Substitutions in a minibinder against a Providencia helix-turn-helix protein

The binder covered a mostly helical surface of its target, a DNA-binding helix-turn-helix protein from Providencia. An exposed tryptophan and several isoleucine and leucine side chains formed the middle of this surface, with charged and polar groups around the edge. All structures and effects on binding described here came from a predictive model, and none was measured.

Target sequence: MKSNIISGQVGAFLRKSRKEKNMTGKQLAKLIGISQQQISRYEMGITSITLEQLDHFLIVLDKRWIDVINYIEKNTESEKRTENKGSMNKYTSWGDYSTKNIINNC

Starting binder, 64 residues in three helices: EPLSFEERLERLKAKIGGKHEEPIELLEEKKEEYENESASEEEKEKAKRKLDILMEILEILADQ

Computed backbone of the complex, before any changes:
Amino acid sequence: MKSNIISGQVGAFLRKSRKEKNMTGKQLAKLIGISQQQISRYEMGITSITLEQLDHFLIVLDKRWIDVINYIEKNTESEKRTENKGSMNKYTSWGDYSTKNIINNC
Amino acid sequence: EPLSFEERLERLKAKIGGKHEEPIELLEEKKEEYENESASEEEKEKAKRKLDILMEILEILADQ
């Protein structure tokens, strides 16, 4: 896995974990001690995360390293065949960019 | 020559051991699960996938 793929999957895990706790990005930012803008950047995978920062997120979000690994394993396997088409809507029309093969923007 | 798994593990421990013990312990746990002769091949493969993922993540994040 490449660094930018890792950042994207970790970011998505953090966002999912935050939402599971019914926590806003502002609330998480306050607990972590960074800006809400930085929270958004981490969650979108734009900013590379350090081990120290990831550990801090996991503590605040009540998650363990196994949860991170399970998430990444599941999403790595399902990127090609599962589009969680729940009520989320059209931007889960990930098919738009998944019509590009897996070497493009997985 | 590519590094063996044990060499990669020792490098990680040197970088982050003592500071990030949970992921190191998890890595060793999955290694033991993969090496467990009593486990089914399916269980060993699951452990190997998680082991490989965790090793790569830690190597990437430890370099940042």

Each step made several substitutions in the parent sequence, meaning the best binder up to that point, and was compared with it.

Step 1 combined P23I in the binder's second helix with K50T in its third. P23 had rested on target W65, while K50 had lain against target I69, hydrogen bonded to N70 and formed a salt bridge with E73. A large predicted loss followed. I23 still met W65, but T50 only grazed the target, and binder L54 lost W65. Threonine was probably too short to replace lysine's reach, and it lacked the charge.

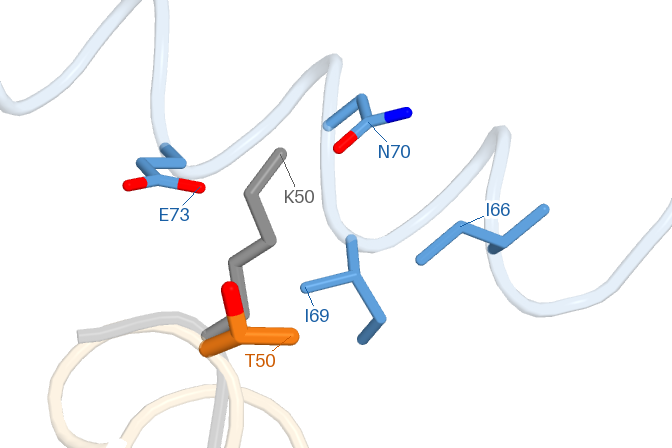
K50T beside target I66, I69, N70 and E73, with the old side chain gray, the new one orange and target residues blue. The close-ups each come from a single predicted structure, whose polar contacts are dashed; the text goes by what most predictions agree on, which may be fewer bonds.

Step 2 made K50L, L58I, L61E and A62S along the third helix. Besides K50's links, this involved L58's contact with target W65, L61's with target I49 and L51, and A62's faint touch on that same leucine. The variant was predicted to bind more weakly. In a shifted pose, L50 lay against target I69 and E73 without polar bonds, I58 exchanged W65 for target L51, and E61 lost I49. Removing a salt bridge and putting charge on a hydrophobic patch were both plausible costs.

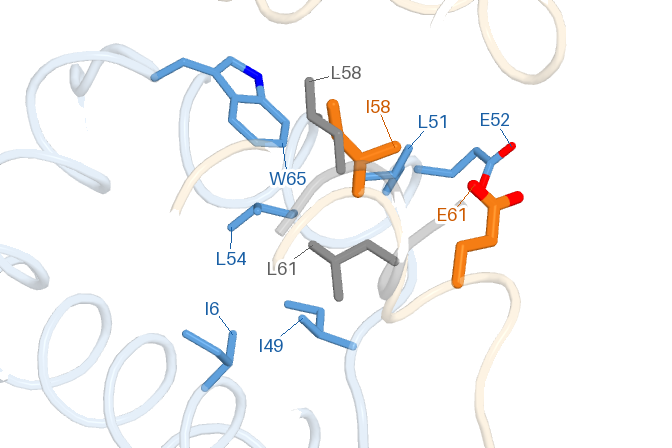
L61E and L58I with target I6, I49, L51, E52, L54 and W65.

Step 3 introduced I16L, E32A, N36D and I60T. In the first helix I16 had contacted target L51, and in the third I60 had contacted target S3; the other two had no lasting contact. Predicted binding was essentially unchanged. L16 only brushed target L51, which binder L58 now reached, and T60 met both S3 and I6 on the target. Small gains and losses may have cancelled. The parent sequence was retained.

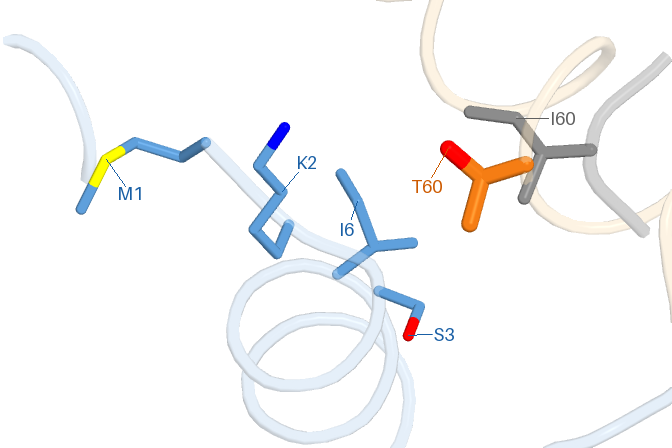
I60T beside target M1, K2, S3 and I6.

Step 4 made H20R, E22K, R49Y and Q64N. The binder's loop residue H20 had leaned on target L51 and E52 and hydrogen bonded to D55. E22, in the second helix, had paired with target R64 and bonded to the W65 backbone. R49 had paired with target E73, and terminal Q64 had skimmed the target's S48–T50 loop. By the model, this binder was far less likely to bind. R20 formed a salt bridge with E52 and N64 bonded to the target's I49 backbone, but K22 lost contact and Y49 met E73 without a charge. The new bonds apparently could not offset those lost, and a lysine would be expected to repel R64.

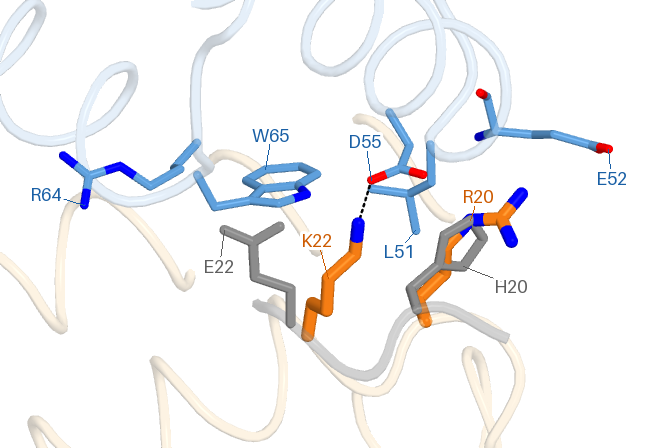
H20R and E22K with target L51, E52, D55, R64 and W65.

Step 5 paired K19I, at a loop residue that had just reached target D55, with E22D, at the partner of target R64 and W65. The modelled interaction got weaker. I19 settled against target E52, but D22 held no contact, and binder H20 lost target L51 and its bond to D55. Aspartate kept the charge, yet being one carbon shorter it probably could not span the gap.

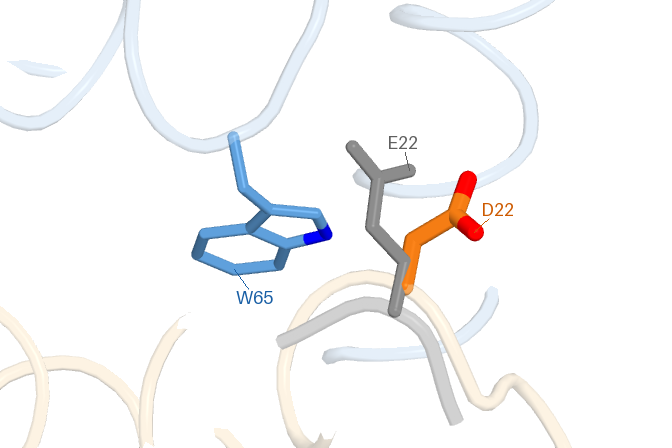
E22D near target W65, with the old binder laid onto the new pose.

Step 6 brought in P23H, K30R, K46R and E56F. Only P23 had made a firm contact, with target W65; the others had lightly touched target I66, E73 and K2, respectively. Together they were predicted to diminish binding greatly. The model could not place the binder with confidence, so no contacts were available to explain the loss.

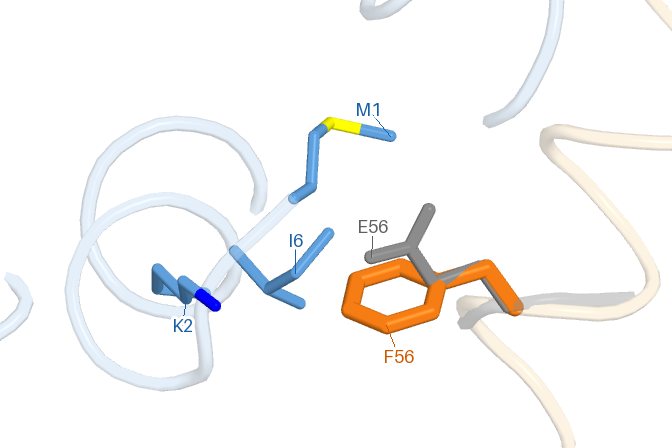
E56F near target M1, K2 and I6, with the variant laid onto the earlier design's pose.

Step 7 made K30V, L54F, L58I and L61I. K30 had grazed target I66, and the three leucines had covered hydrophobic ground: L54 on target W65 and I69, L58 on W65, and L61 on target I49 and L51. The predicted loss was large. F54 kept the same partners and I61 added target T50, but I58 made only faint contact, the pose moved, and binder K50 lost its bonds to N70 and E73. Extra bulk and altered branching may have unseated the helix, even though its face stayed hydrophobic.

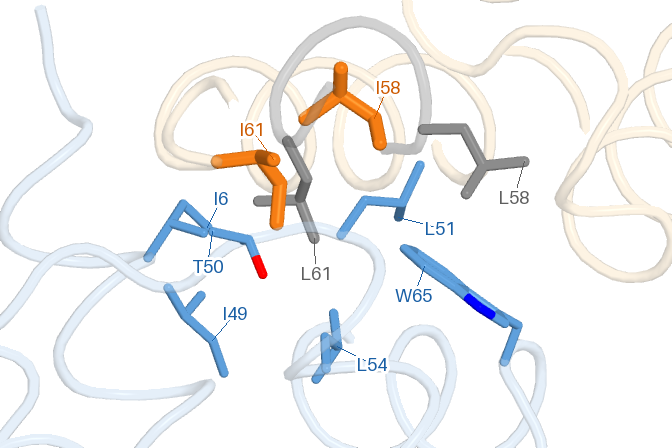
L61I and L58I with target I6, I49, T50, L51, L54 and W65.

Step 8 combined H20N, R49H, E56M and I57S. H20 had contacted target L51, E52 and D55, R49 had paired with E73, E56 had brushed K2, and I57 had sat among target I6, W65 and I72. The result was less likely to bind, by the model. N20 kept only a nonbonded touch on D55, H49 offered E73 a hydrogen bond instead of a salt bridge, and M56 and S57 scarcely reached the target. Serine likely left a gap in the hydrophobic center, though the polar changes could also have mattered.

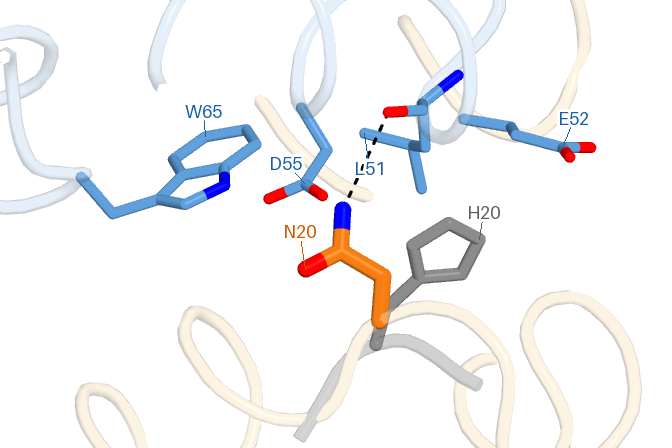
H20N with target L51, E52, D55 and W65.

Step 9 made L58Q, at a residue lying on target W65, and Q64N, at the terminus near the target's S48–T50 loop. This pair was predicted to diminish binding. Q58 still met W65, and N64 lay along the loop and bonded to the I49 backbone, while binder I57 lost target I72. A polar amide beside the tryptophan may have cost more than the terminal bond returned.

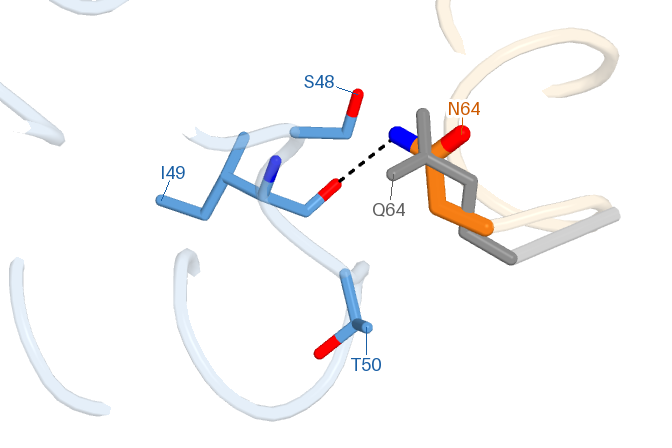
Q64N beside target S48, I49 and T50, with the old binder laid onto the new pose.

Step 10 joined E22D with L54F, replacing the binder's link to target R64 and W65 and a leucine that touched W65 and I69. The modelled interaction became much weaker. D22 again lost contact. F54 kept the leucine's partners, but binder K50 and I53 came off I69, and I57 came off W65. The larger ring probably held its neighbors away from the target.

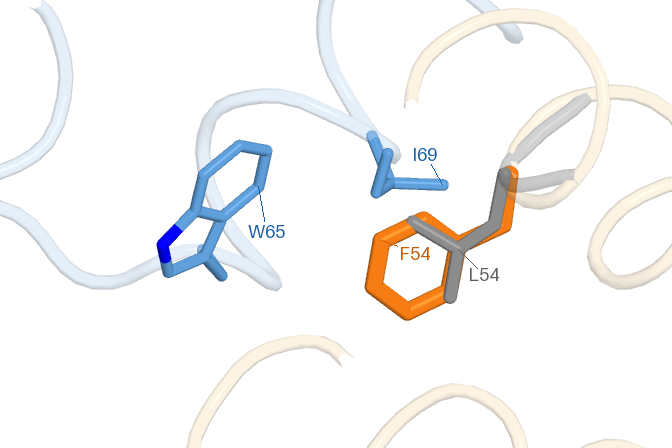
L54F beside target W65 and I69, with the old binder laid onto the new pose.

Step 11 made L26K, R49Y, I53A and L54N. In the second helix, L26 had covered target W65 and I66. R49 had paired with target E73, I53 had rested on I69, I72 and E73, and binder L54 on W65 and I69. Binding was predicted to be far weaker. The binder shifted: K26 kept only I66, Y49 moved to target E77, A53 lost contact, and N54 bonded to E73. Binder E22 also left W65. Removing so much hydrophobic surface at once was a likely cause.

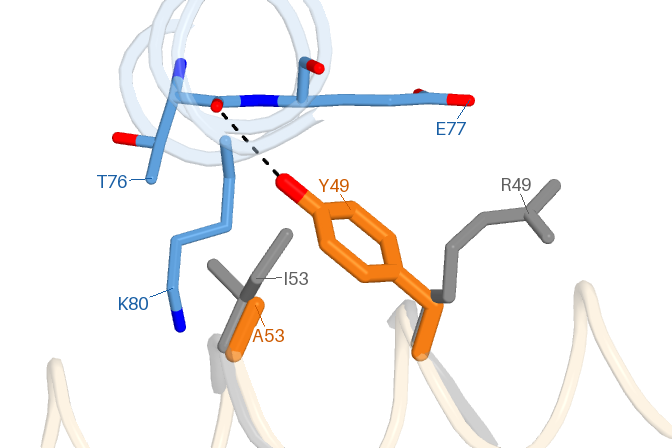
R49Y and I53A with target T76, E77 and K80, the old binder laid onto the new pose.

Step 12 introduced K50E, at the lysine bonded to target N70 and E73, and A62N, at a residue just touching target L51. It gave a predicted loss. N62 remained marginal, while E50 lay against target I69 and brought its negative charge close to E73. That repulsion, with the lost bonds, was the likeliest reason, perhaps softened by a new salt bridge from binder K46 to E73.

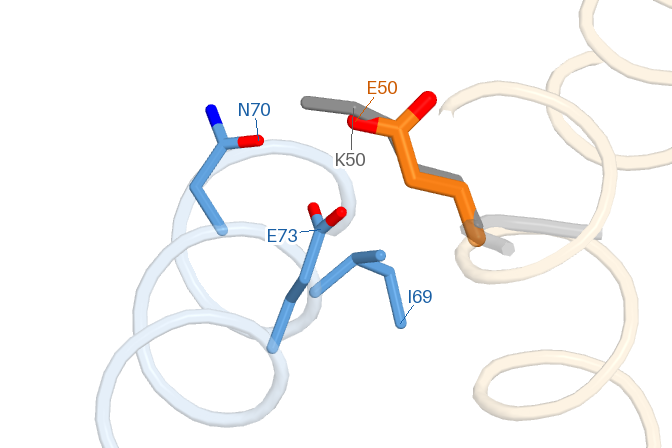
K50E beside target I69, N70 and E73.

Step 13 made E22D, K46Y, R49G and E56L. E22 and R49 had formed salt bridges with target R64 and E73, whereas K46 and E56 had only skimmed target E73 and K2. The model judged the variant less likely to bind. D22, Y46 and G49 made faint contacts at most, and L56 made none that lasted. Losing charge pairs on both sides of the hydrophobic patch probably accounted for this.

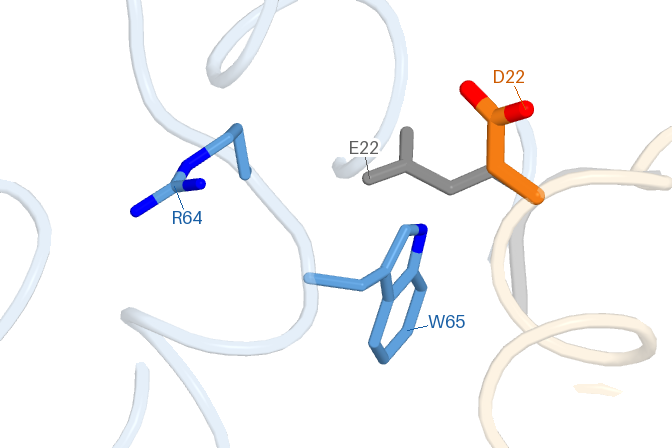
E22D with target R64 and W65.

Step 14 placed aromatic residues through E22Y, I53Y, E56Y and I60W. E22 had held target R64 and W65, I53 had covered I69, I72 and E73, and E56 and I60 had lain by target K2 and S3. The modelled interaction weakened sharply. In a displaced pose, Y56 and W60 gained contacts on the target's first helix, but Y22 only brushed W65, Y53 kept just E73, and binder I57 lost W65. The rings seemed to gain at the edge while spoiling the central fit.

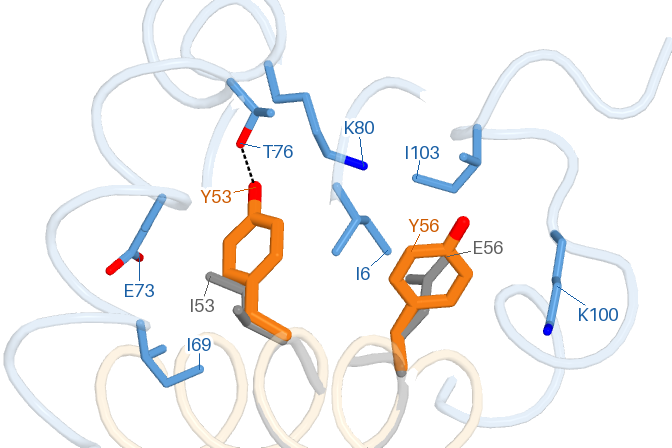
I53Y and E56Y with target I6, I69, E73, T76, K80, K100 and I103, the old binder laid onto the new pose.

Step 15 combined I16L, L51A, L54G and I60T. I16 had touched target L51, binder L54 had touched target W65 and I69, and I60 had touched target S3; the binder's own L51 had no lasting contact. The variant was predicted to bind more tightly and became the parent sequence. L16 held target L51, joined by binder L58, while T60 met target S3 and I6 and binder Q64 bonded to S48. G54 hardly reached I69, and binder I57 lost I6. Because I16L and I60T had been part of the neutral step 3, the smaller residues at 51 and 54 may have helped the helix settle, but neither was tested alone.

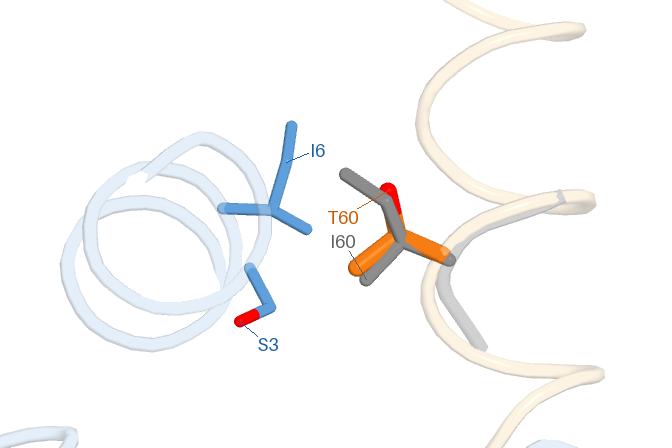
I60T beside target S3 and I6, with the old binder laid onto the new pose.

Step 16 made E1S at the binder's N terminus and E41K in its third helix, where neither glutamate had kept contact with the target. The pair was predicted to boost binding and was carried forward. The new residues also stayed off the target, so contacts did not explain the gain. A less negative binder might have suited the acidic groups around the site.

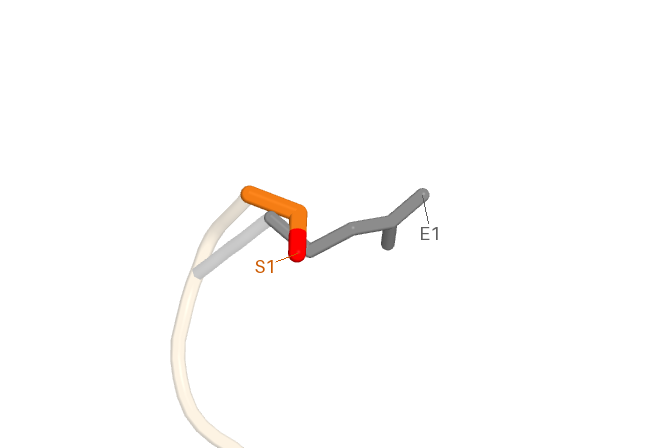
E1S, with no target residue close enough to be drawn.

Step 17 made R49Q, K50E, I57N and L58I. In the updated parent sequence, R49 had paired with target E73 and E77, K50 had bonded to N70 and E73, I57 had covered W65 and I72, and L58 had covered target L51 and W65. The variant was far less likely to bind, by the model, which found no reliable placement for it. Stripping positive charge while making a central residue polar plausibly removed too much support.

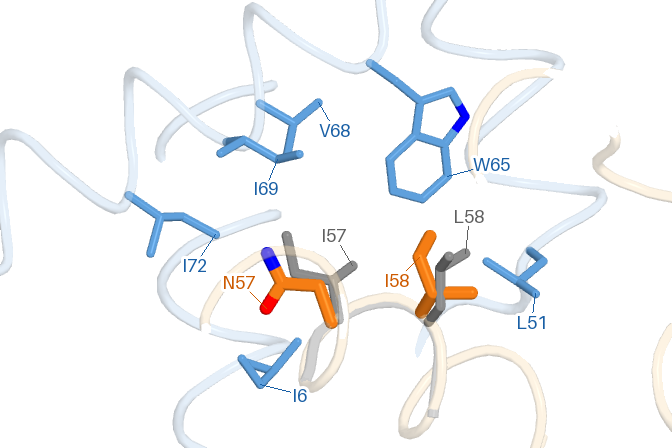
I57N and L58I with target I6, L51, W65, V68, I69 and I72, the variant laid onto the earlier design's pose.

The best design came from step 16 and carried E1S, I16L, E41K, L51A, L54G and I60T. It was predicted to bind much more tightly than the starting binder, with a confidently modelled interface.

Final binder: SPLSFEERLERLKAKLGGKHEEPIELLEEKKEEYENESASKEEKEKAKRKADIGMEILETLADQ

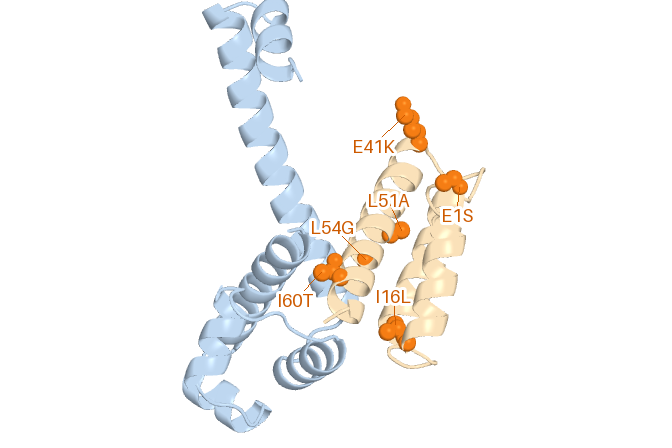
The whole final complex, with the target pale blue, the binder pale orange and side chains that differ from the start as orange spheres.

The predictions favored a moderately sized hydrophobic surface over target L51, W65, I69 and I72, supplied by binder L16, P23, L26, I53, I57, L58 and L61. Around it they favored glutamate at binder position 22 for target R64 and the W65 backbone, histidine at 20 for target D55, and long positive side chains at 49 and 50 for target N70, E73 and E77. Binder T60 and Q64 suited the edge at target S3, I6 and S48, and glycine was accepted at binder position 54.

The predictions disfavored designs that shortened or reversed those charged side chains, put aromatic rings at binder positions 53 or 54, or placed polar groups at 57, 58 or 61. Added contacts at the edge did not rescue designs that lost central ones. Since substitutions always came in groups, these preferences remained inferences, best supported where they recurred, at binder positions 22, 49 and 50.